A Minibinder Against an Enterococcus PTS EIIB Type-3 Domain

How does a small protein hold on to a PTS EIIB type-3 domain-containing protein from Enterococcus? Domains of this family pass phosphate along during bacterial sugar uptake. The structures here are computed, not measured, and so is every effect on binding, judged from how well a structure prediction model rated the interface.

Target sequence: MSIQNVLLLQEHPFKWNSPPRILANILKGEFDSNHLRIKVADYQKLKQQKVSANLILIEPTAKYLKPHVERLYGNQAKVEVMELNAYTALNAPLLIQQIQENLT

Starting design, a minibinder of 89 residues: SLSPAERRRRRRRLRRLKFNVKEVYTPRLKELKRRLAAAEAGEPDPGLPDLTEDDKRQRIRILRAVIRAIERSARRAKAEIRILTRILG

Predicted structure:
Amino acid sequence: MSIQNVLLLQEHPFKWNSPPRILANILKGEFDSNHLRIKVADYQKLKQQKVSANLILIEPTAKYLKPHVERLYGNQAKVEVMELNAYTALNAPLLIQQIQENLT
Amino acid sequence: SLSPAERRRRRRRLRRLKFNVKEVYTPRLKELKRRLAAAEAGEPDPGLPDLTEDDKRQRIRILRAVIRAIERSARRAKAEIRILTRILG
């Protein structure tokens, strides 16, 4: 079974615990046995580096970045906006459901 | 009276809720409110693409909506913290 890379995308660099980082940590604890790799990056990192991803979930506050991210990564990754309630309530089960629906 | 296992589970949840409020919701709200104020003042956001006027308006609407949703989540977490603190006291 091949490794699927999921990127949780932040608008800006953020050195504090962000909702994407907290959700990524929860998902890493639950998903390593399911051949998923969960990463967090900001938009500047996507512009500056080649980041491997099959699915990119943009934090809701950065929804306007979707066409820009699609220009950069749309030929290799599905680009969607993270479910709002997953983000605002730190709801990992909801985020897992969104990931599963978009990788199949 | 709670079993030892149930007390342990509730203590873990209490710690997680306190962490989320103090280290995630509170600093995220502060940052998003700062970004909202800058957007409302028409200040550019370095490192992001030049936004159309429609994108700027959409960003303001989204920032307001997300701030309110996180505030609701923080209030719910604080209420649950109070309940768990009483139960575990």

Where does the starting design sit? It lays two helices and the loop between them against the target. On helix 1, Phe19 meets the target's Asn17 and Ile22, Val24 touches its Pro19, Ile22 and Leu90, and Arg28 forms a salt bridge with its Glu59. Arg35 and, on helix 2, Arg59 both pair with the target's Glu11. In the loop, Leu48, Pro49 and Leu51 rest on the target's surface, while further along helix 2 Val66, Ala69, Ile70 and Ser73 run beside its Tyr87 and Thr88. Each variant below starts from the working design, the best so far, and replaces it only if predicted to bind better.

What if serine 73, near the end of helix 2, changes to histidine? The mutation is predicted to weaken binding greatly, so the starting design remains the working design. Serine's side chain hydrogen-bonds to the backbone of the target's Thr88. Histidine still bonds to Thr88 and also touches Ala89, but across the interface Asn20 and Tyr25 lose Leu90, and Val24 loses Pro19. Perhaps the bulkier side chain disturbs the fit.

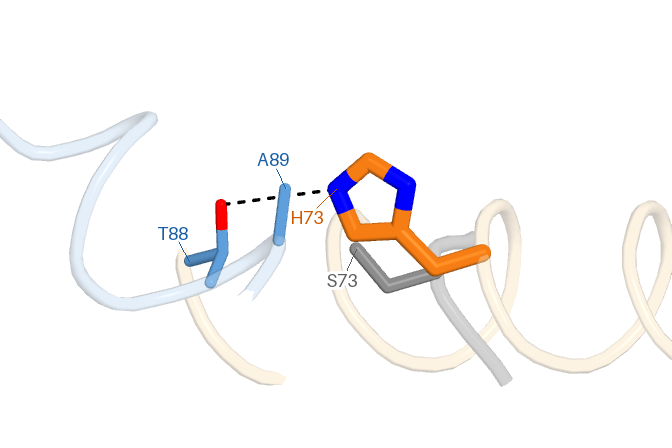
Serine 73 to histidine, with the old side chain gray, the new one orange, and the target's Thr88 and Ala89 blue. Dashes in these pictures mark polar contacts in a single prediction; the discussion ignores those that don't recur across predictions.

And phenylalanine 19 to methionine, on helix 1? This is computed to be unfavorable, and the working design stays. Phenylalanine lies against the target's Asn17 and Ile22; methionine keeps no lasting contact with the target. Nearby Asn20, Val24 and Tyr25 each lose a contact too. A likely reason is the loss of the flat aromatic ring.

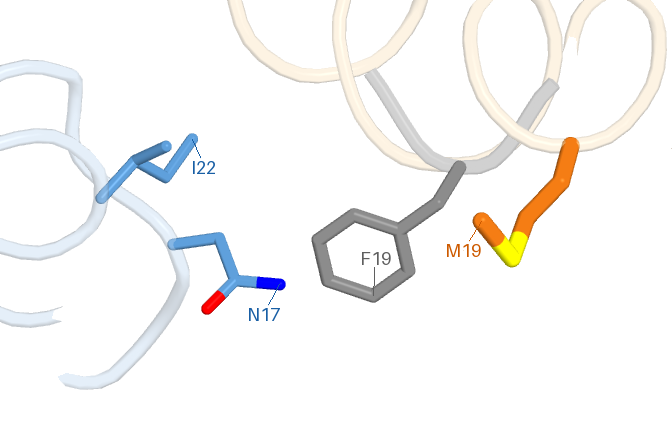
Phenylalanine 19 to methionine, beside the target's Asn17 and Ile22.

Consider arginine 28 to tyrosine, in the middle of helix 1. Is a charge worth more here than a ring? The mutation is predicted to strengthen binding, and the variant becomes the working design. Arginine has a salt bridge to the target's Glu59, a hydrogen bond to Tyr87 and contact with Pro19. Tyrosine gives up the salt bridge but hydrogen-bonds to both Glu59 and Tyr87, keeps Pro19, and adds Phe14 and Ser18. The aromatic contact probably outweighs the lost charge.

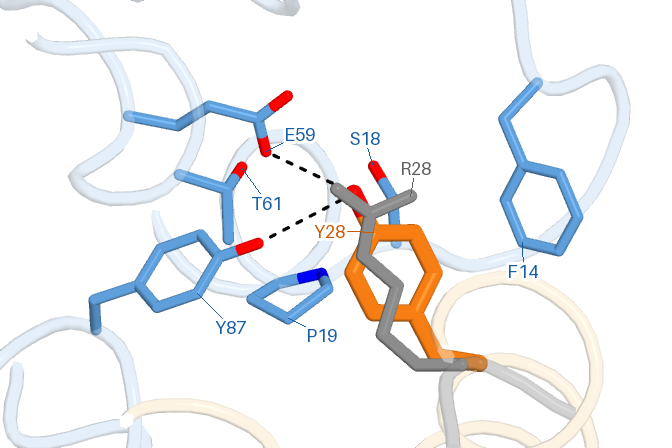
Arginine 28 to tyrosine, near the target's Phe14, Ser18, Pro19, Glu59, Thr61 and Tyr87.

Does the loop welcome an aromatic ring as well, if leucine 51 goes to phenylalanine? That change is predicted to weaken binding, and it is not kept. Leucine touches the target's Tyr64, and so does phenylalanine. The contacts therefore do not explain the result.

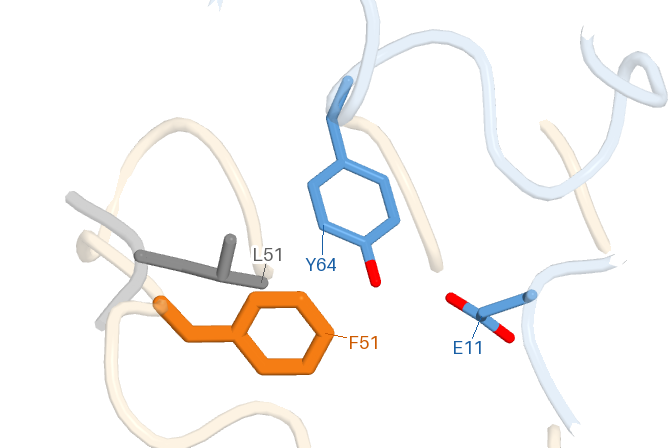
Leucine 51 to phenylalanine, with the target's Glu11 and Tyr64.

What about a charge at the same place, leucine 51 to glutamate? It is computed to be highly unfavorable, and the working design is unchanged. Leucine's contact with the target's Tyr64 has no dependable replacement, because the model does not settle on a position for glutamate. The likely problem is a charged group where a greasy one had been.

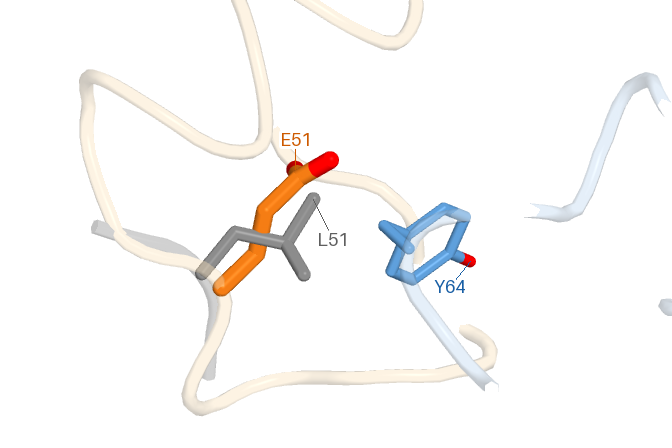
Leucine 51 to glutamate, facing the target's Tyr64.

Now helix 2: what does isoleucine 62 to tyrosine do? Binding is predicted to strengthen, and this variant is carried forward. Isoleucine touches the target's Thr61 and Lys63. Tyrosine keeps both and reaches Tyr64 as well, plausibly because it is larger.

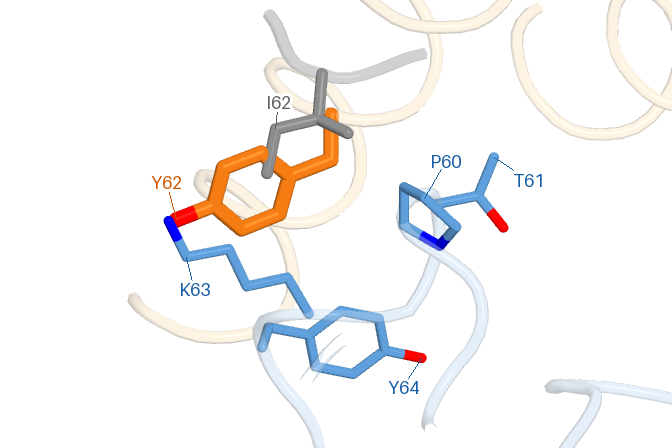
Isoleucine 62 to tyrosine, beside the target's Pro60, Thr61, Lys63 and Tyr64.

Must that side chain be aromatic? Try tyrosine 62 to glutamine. The mutation is predicted to leave binding about the same, so tyrosine stays. Glutamine touches the same three target residues, Thr61, Lys63 and Tyr64, and its side chain hydrogen-bonds to the backbone of the last two. Polar bonding may make up for the missing ring.

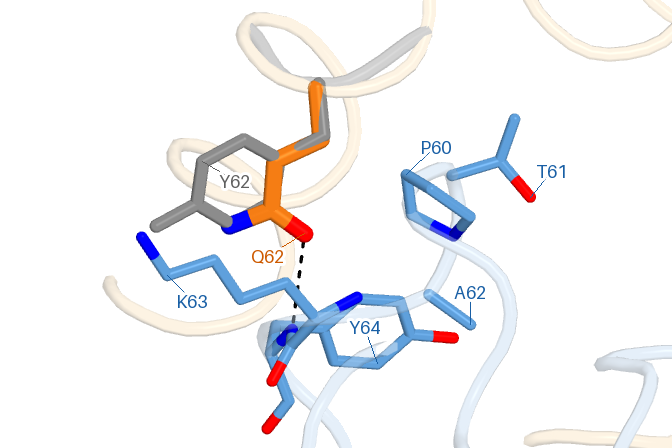
Tyrosine 62 to glutamine, with the target's Pro60, Thr61, Ala62, Lys63 and Tyr64.

What if two positions change together, valine 24 to threonine on helix 1 and tyrosine 62 to phenylalanine on helix 2? The pair is predicted to weaken binding and is set aside. Valine touches the target's Pro19, Ile22 and Leu90, but threonine, which is more polar, keeps only Pro19. Phenylalanine holds on to Lys63 but not Thr61 or Tyr64. Either loss could matter, and this variant cannot say which does.

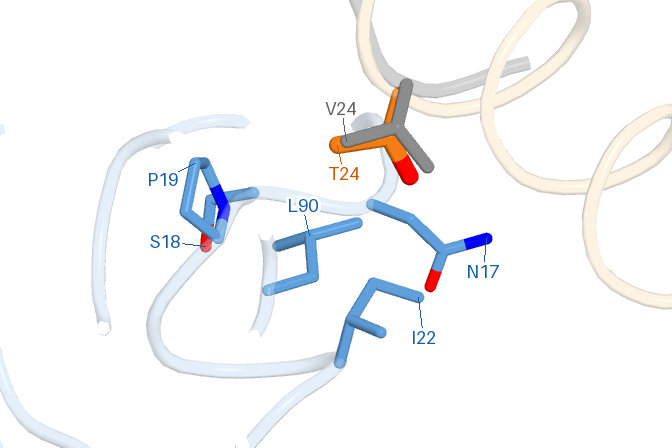
Valine 24 to threonine, near the target's Asn17, Ser18, Pro19, Ile22 and Leu90.

How much rides on arginine 16, toward the start of helix 1, if it changes to leucine? Computed binding hardly moves, and the working design stays. Arginine only grazes the target's Ile26, and leucine makes no lasting contact, so there is little to lose.

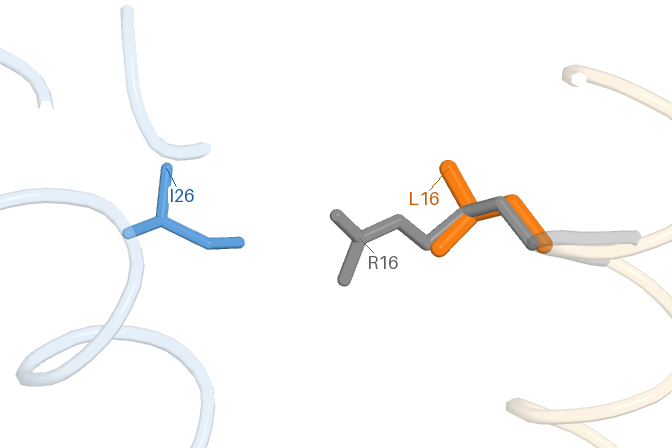
Arginine 16 to leucine, by the target's Ile26.

What does aspartate 55, at the start of helix 2, contribute? Change it to serine and see. The mutation is predicted to weaken binding greatly, and aspartate is retained. Aspartate touches the target's Tyr64 and hydrogen-bonds to His68; serine holds neither. Serine is smaller and uncharged, which probably leaves it unable to replace those contacts.

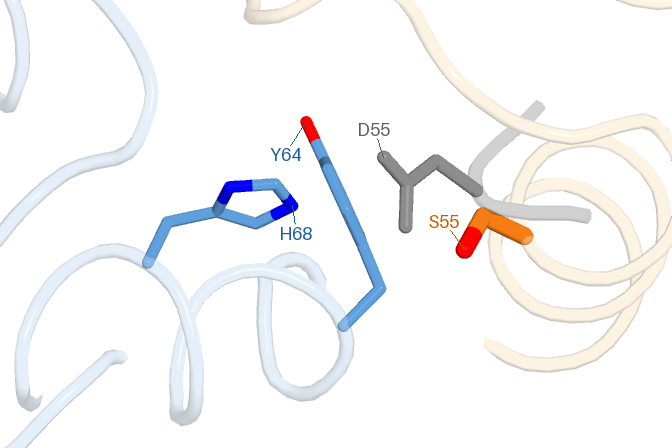
Aspartate 55 to serine, with the target's Tyr64 and His68.

Back at position 62, can tyrosine give way to histidine? This too is computed to be neutral, and tyrosine remains. Histidine meets the same Thr61, Lys63 and Tyr64 of the target, and its side chain adds a hydrogen bond to the backbone of Tyr64. As with glutamine, keeping those three contacts seems to be enough.

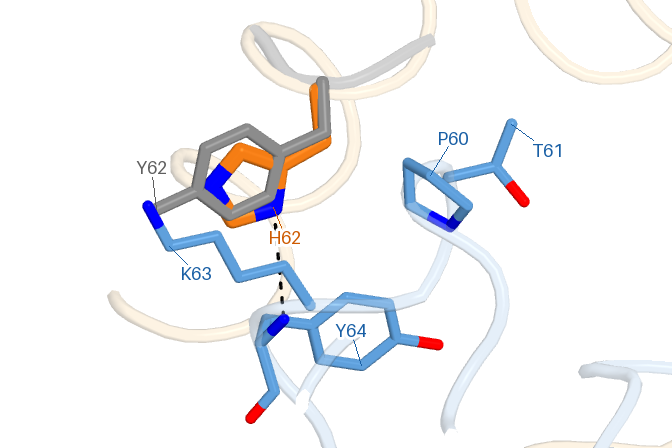
Tyrosine 62 to histidine, beside the target's Pro60, Thr61, Lys63 and Tyr64.

What follows from tyrosine 25 to tryptophan on helix 1, made together with alanine 74 to leucine on helix 2? The pair is predicted to strengthen binding and becomes the working design. Tyrosine touches the target's Leu90 and hydrogen-bonds to the backbone of Thr88. The larger tryptophan keeps both and adds contact with Pro19, Tyr87 and Thr88. Position 74 has no lasting target contact before or after. That points toward tryptophan, but the mutations are not tested apart, so the credit stays shared. Meanwhile, Tyr28 gives up its hydrogen bond to Tyr87.

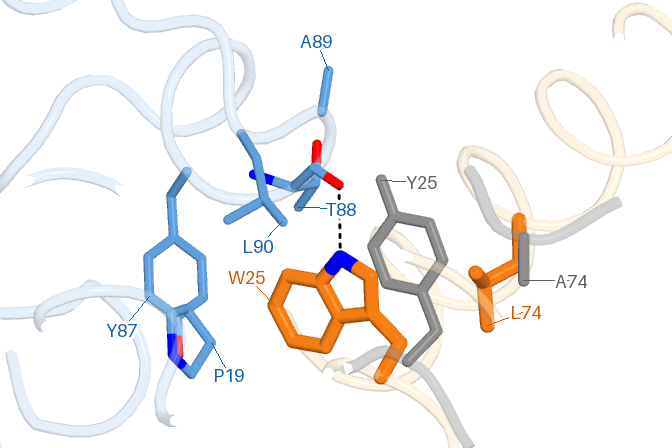
Tyrosine 25 to tryptophan and alanine 74 to leucine, with the target's Pro19, Tyr87, Thr88, Ala89 and Leu90.

Does reversing a charge matter at glutamate 23, changed to lysine? Binding is predicted to stay about the same, and glutamate is kept. Both side chains only brush the target's Asn17, so the charge probably has little to act on.

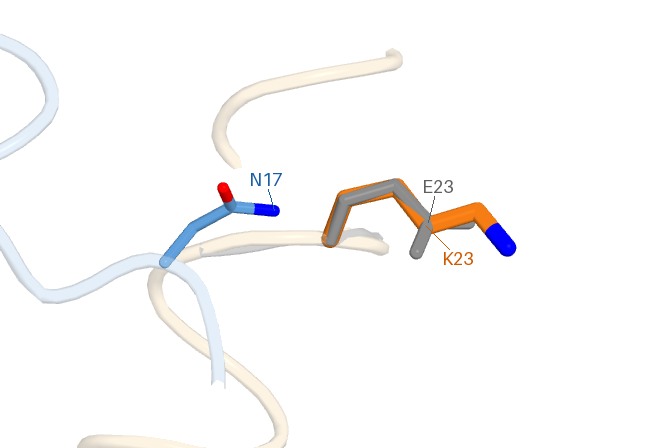
Glutamate 23 to lysine, near the target's Asn17.

Suppose the charge is kept but its carrier changes, arginine 35 to lysine. What then? The variant is computed to be no better or worse, and arginine stays. Both residues form a salt bridge with the target's Glu11 and touch His12, and lysine also hydrogen-bonds to His12. The shared positive charge is the likely reason they are interchangeable.

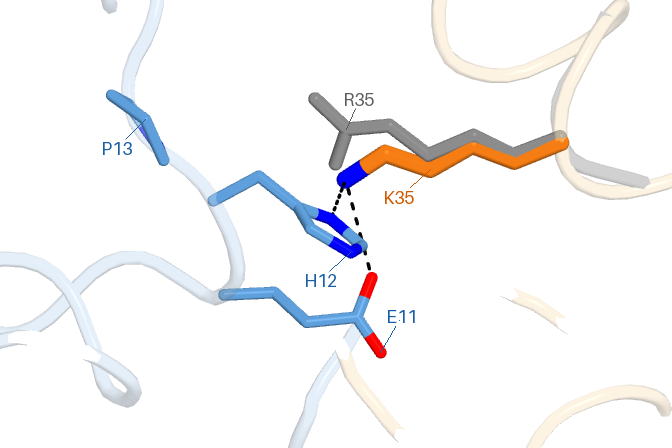
Arginine 35 to lysine, facing the target's Glu11, His12 and Pro13.

Is it tyrosine 28's ring that counts, or also its hydroxyl? Changing it to phenylalanine removes only the hydroxyl. The mutation is predicted to weaken binding, and tyrosine is kept. Phenylalanine still touches the target's Phe14 and Pro19 and gains Tyr87, but loses Ser18 and the hydrogen bond to Glu59. Trp25 also gives up its contacts with Pro19, Tyr87 and Thr88. The polar hydroxyl seems to earn its place.

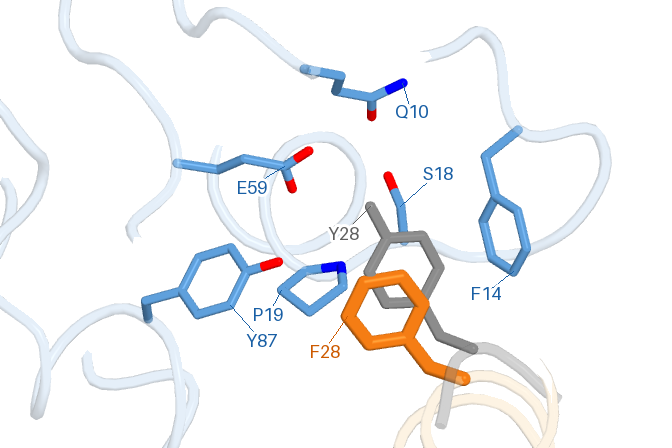
Tyrosine 28 to phenylalanine, with the target's Gln10, Phe14, Ser18, Pro19, Glu59 and Tyr87.

What of leucine 32 to glutamine on helix 1, joined with arginine 59 to tryptophan on helix 2? Together they are predicted to weaken binding greatly, and neither is carried forward. Glutamine still touches the target's Thr61, as leucine does. Tryptophan keeps Tyr64 but loses arginine's contact and salt bridge with Glu11. The lost charge pairing is a plausible cause, though the more polar residue at 32 could share the blame.

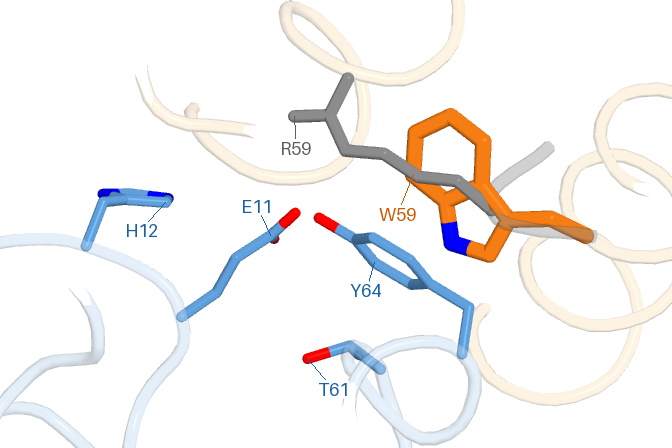
Arginine 59 to tryptophan, near the target's Glu11, His12, Thr61 and Tyr64.

Would glutamine 58 to phenylalanine, on helix 2, make use of the target's Tyr64? The change is predicted to make no real difference, and glutamine stays. Each side chain makes only marginal contact with Tyr64, so the added ring apparently finds little to hold.

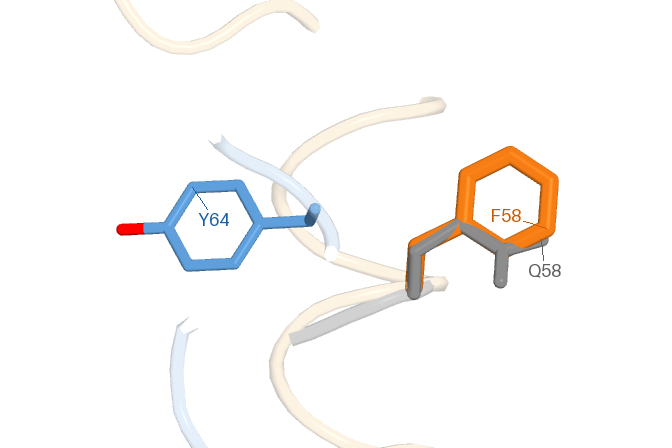
Glutamine 58 to phenylalanine, by the target's Tyr64.

How do leucine 48 to arginine in the loop and serine 73 to threonine on helix 2 fare as a pair? They are computed to be unfavorable, and the working design stands. Leucine touches the target's Glu11, His12 and Tyr43; arginine keeps Tyr43 and hydrogen-bonds to the backbone of Glu11, but loses His12. Threonine still touches Thr88 without serine's hydrogen bond to its backbone. Both positions lose something, and the variant does not separate them.

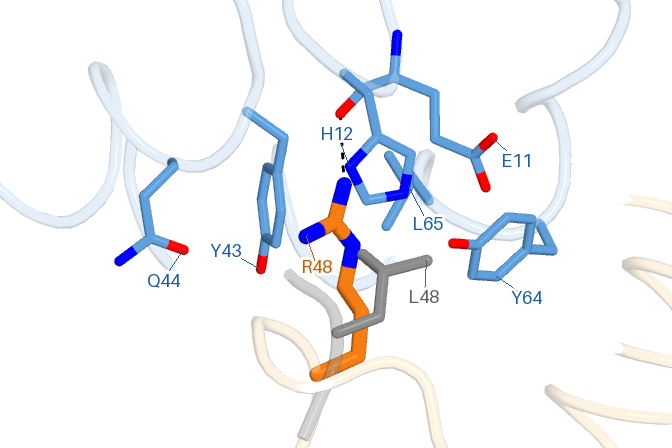
Leucine 48 to arginine, with the target's Glu11, His12, Tyr43, Gln44, Tyr64 and Leu65.

And glycine 47 to histidine, next door in the loop? Predicted binding stays about level, and glycine is kept. Glycine's backbone hydrogen-bonds to the target's Gln44. Histidine loses that bond but touches His12 and Pro13, so one interaction may simply pay for another.

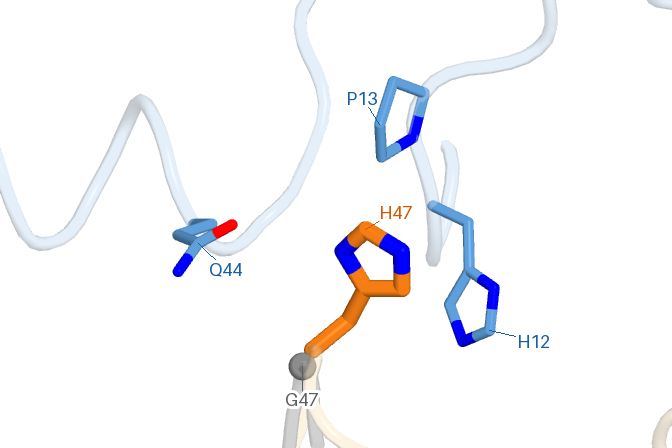
Glycine 47 to histidine, beside the target's His12, Pro13 and Gln44.

Which design, then, comes out best? It is the starting design with tyrosine at 28 and 62, tryptophan at 25 and leucine at 74, and it is predicted to bind far more strongly than the start.

Final design: SLSPAERRRRRRRLRRLKFNVKEVWTPYLKELKRRLAAAEAGEPDPGLPDLTEDDKRQRIRYLRAVIRAIERSLRRAKAEIRILTRILG

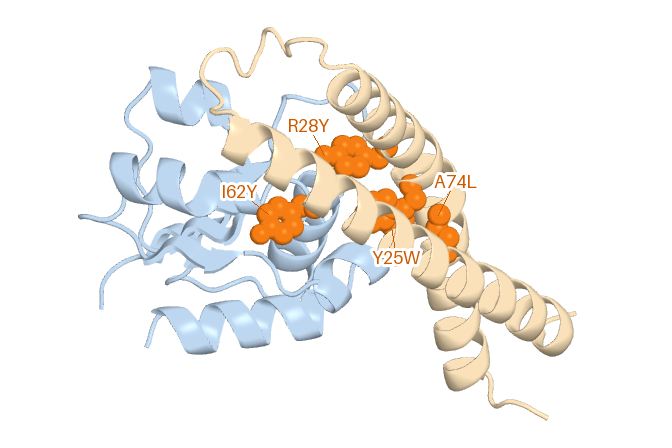
The whole final complex, with the target pale blue, the binder pale orange, and the side chains that differ from the start shown as orange spheres.

So what does this target want from a binder? On helix 1, the predictions favor aromatic side chains: phenylalanine at 19 rather than methionine, and at 28 a tyrosine, whose ring meets the target's Phe14 and Pro19 while its hydroxyl side bonds to Glu59. Tryptophan at 25 looks promising beside Pro19, Tyr87, Thr88 and Leu90, though its benefit is tested only together with leucine 74. Position 35 wants a positive charge for the target's Glu11, and arginine or lysine will do.

In the loop, leucine 51 is preferred over both phenylalanine and glutamate. On helix 2, keep aspartate 55 for Tyr64 and His68, and at 62 choose a side chain that reaches Thr61, Lys63 and Tyr64; tyrosine, glutamine and histidine are predicted to serve about equally, and better than isoleucine.

What should be avoided? Histidine at 73, where small serine bonds to the backbone of Thr88, and anything that gives up the contacts of aspartate 55. Caution is also wise at 24, 32, 48 and 59, where changes are predicted to hurt only as parts of pairs, so their separate effects are unknown. Positions 16, 23, 47 and 58 tolerate the changes tried. And since histidine 73 gains a contact where it sits yet is predicted to bind far worse, a new contact alone is no promise of a better design.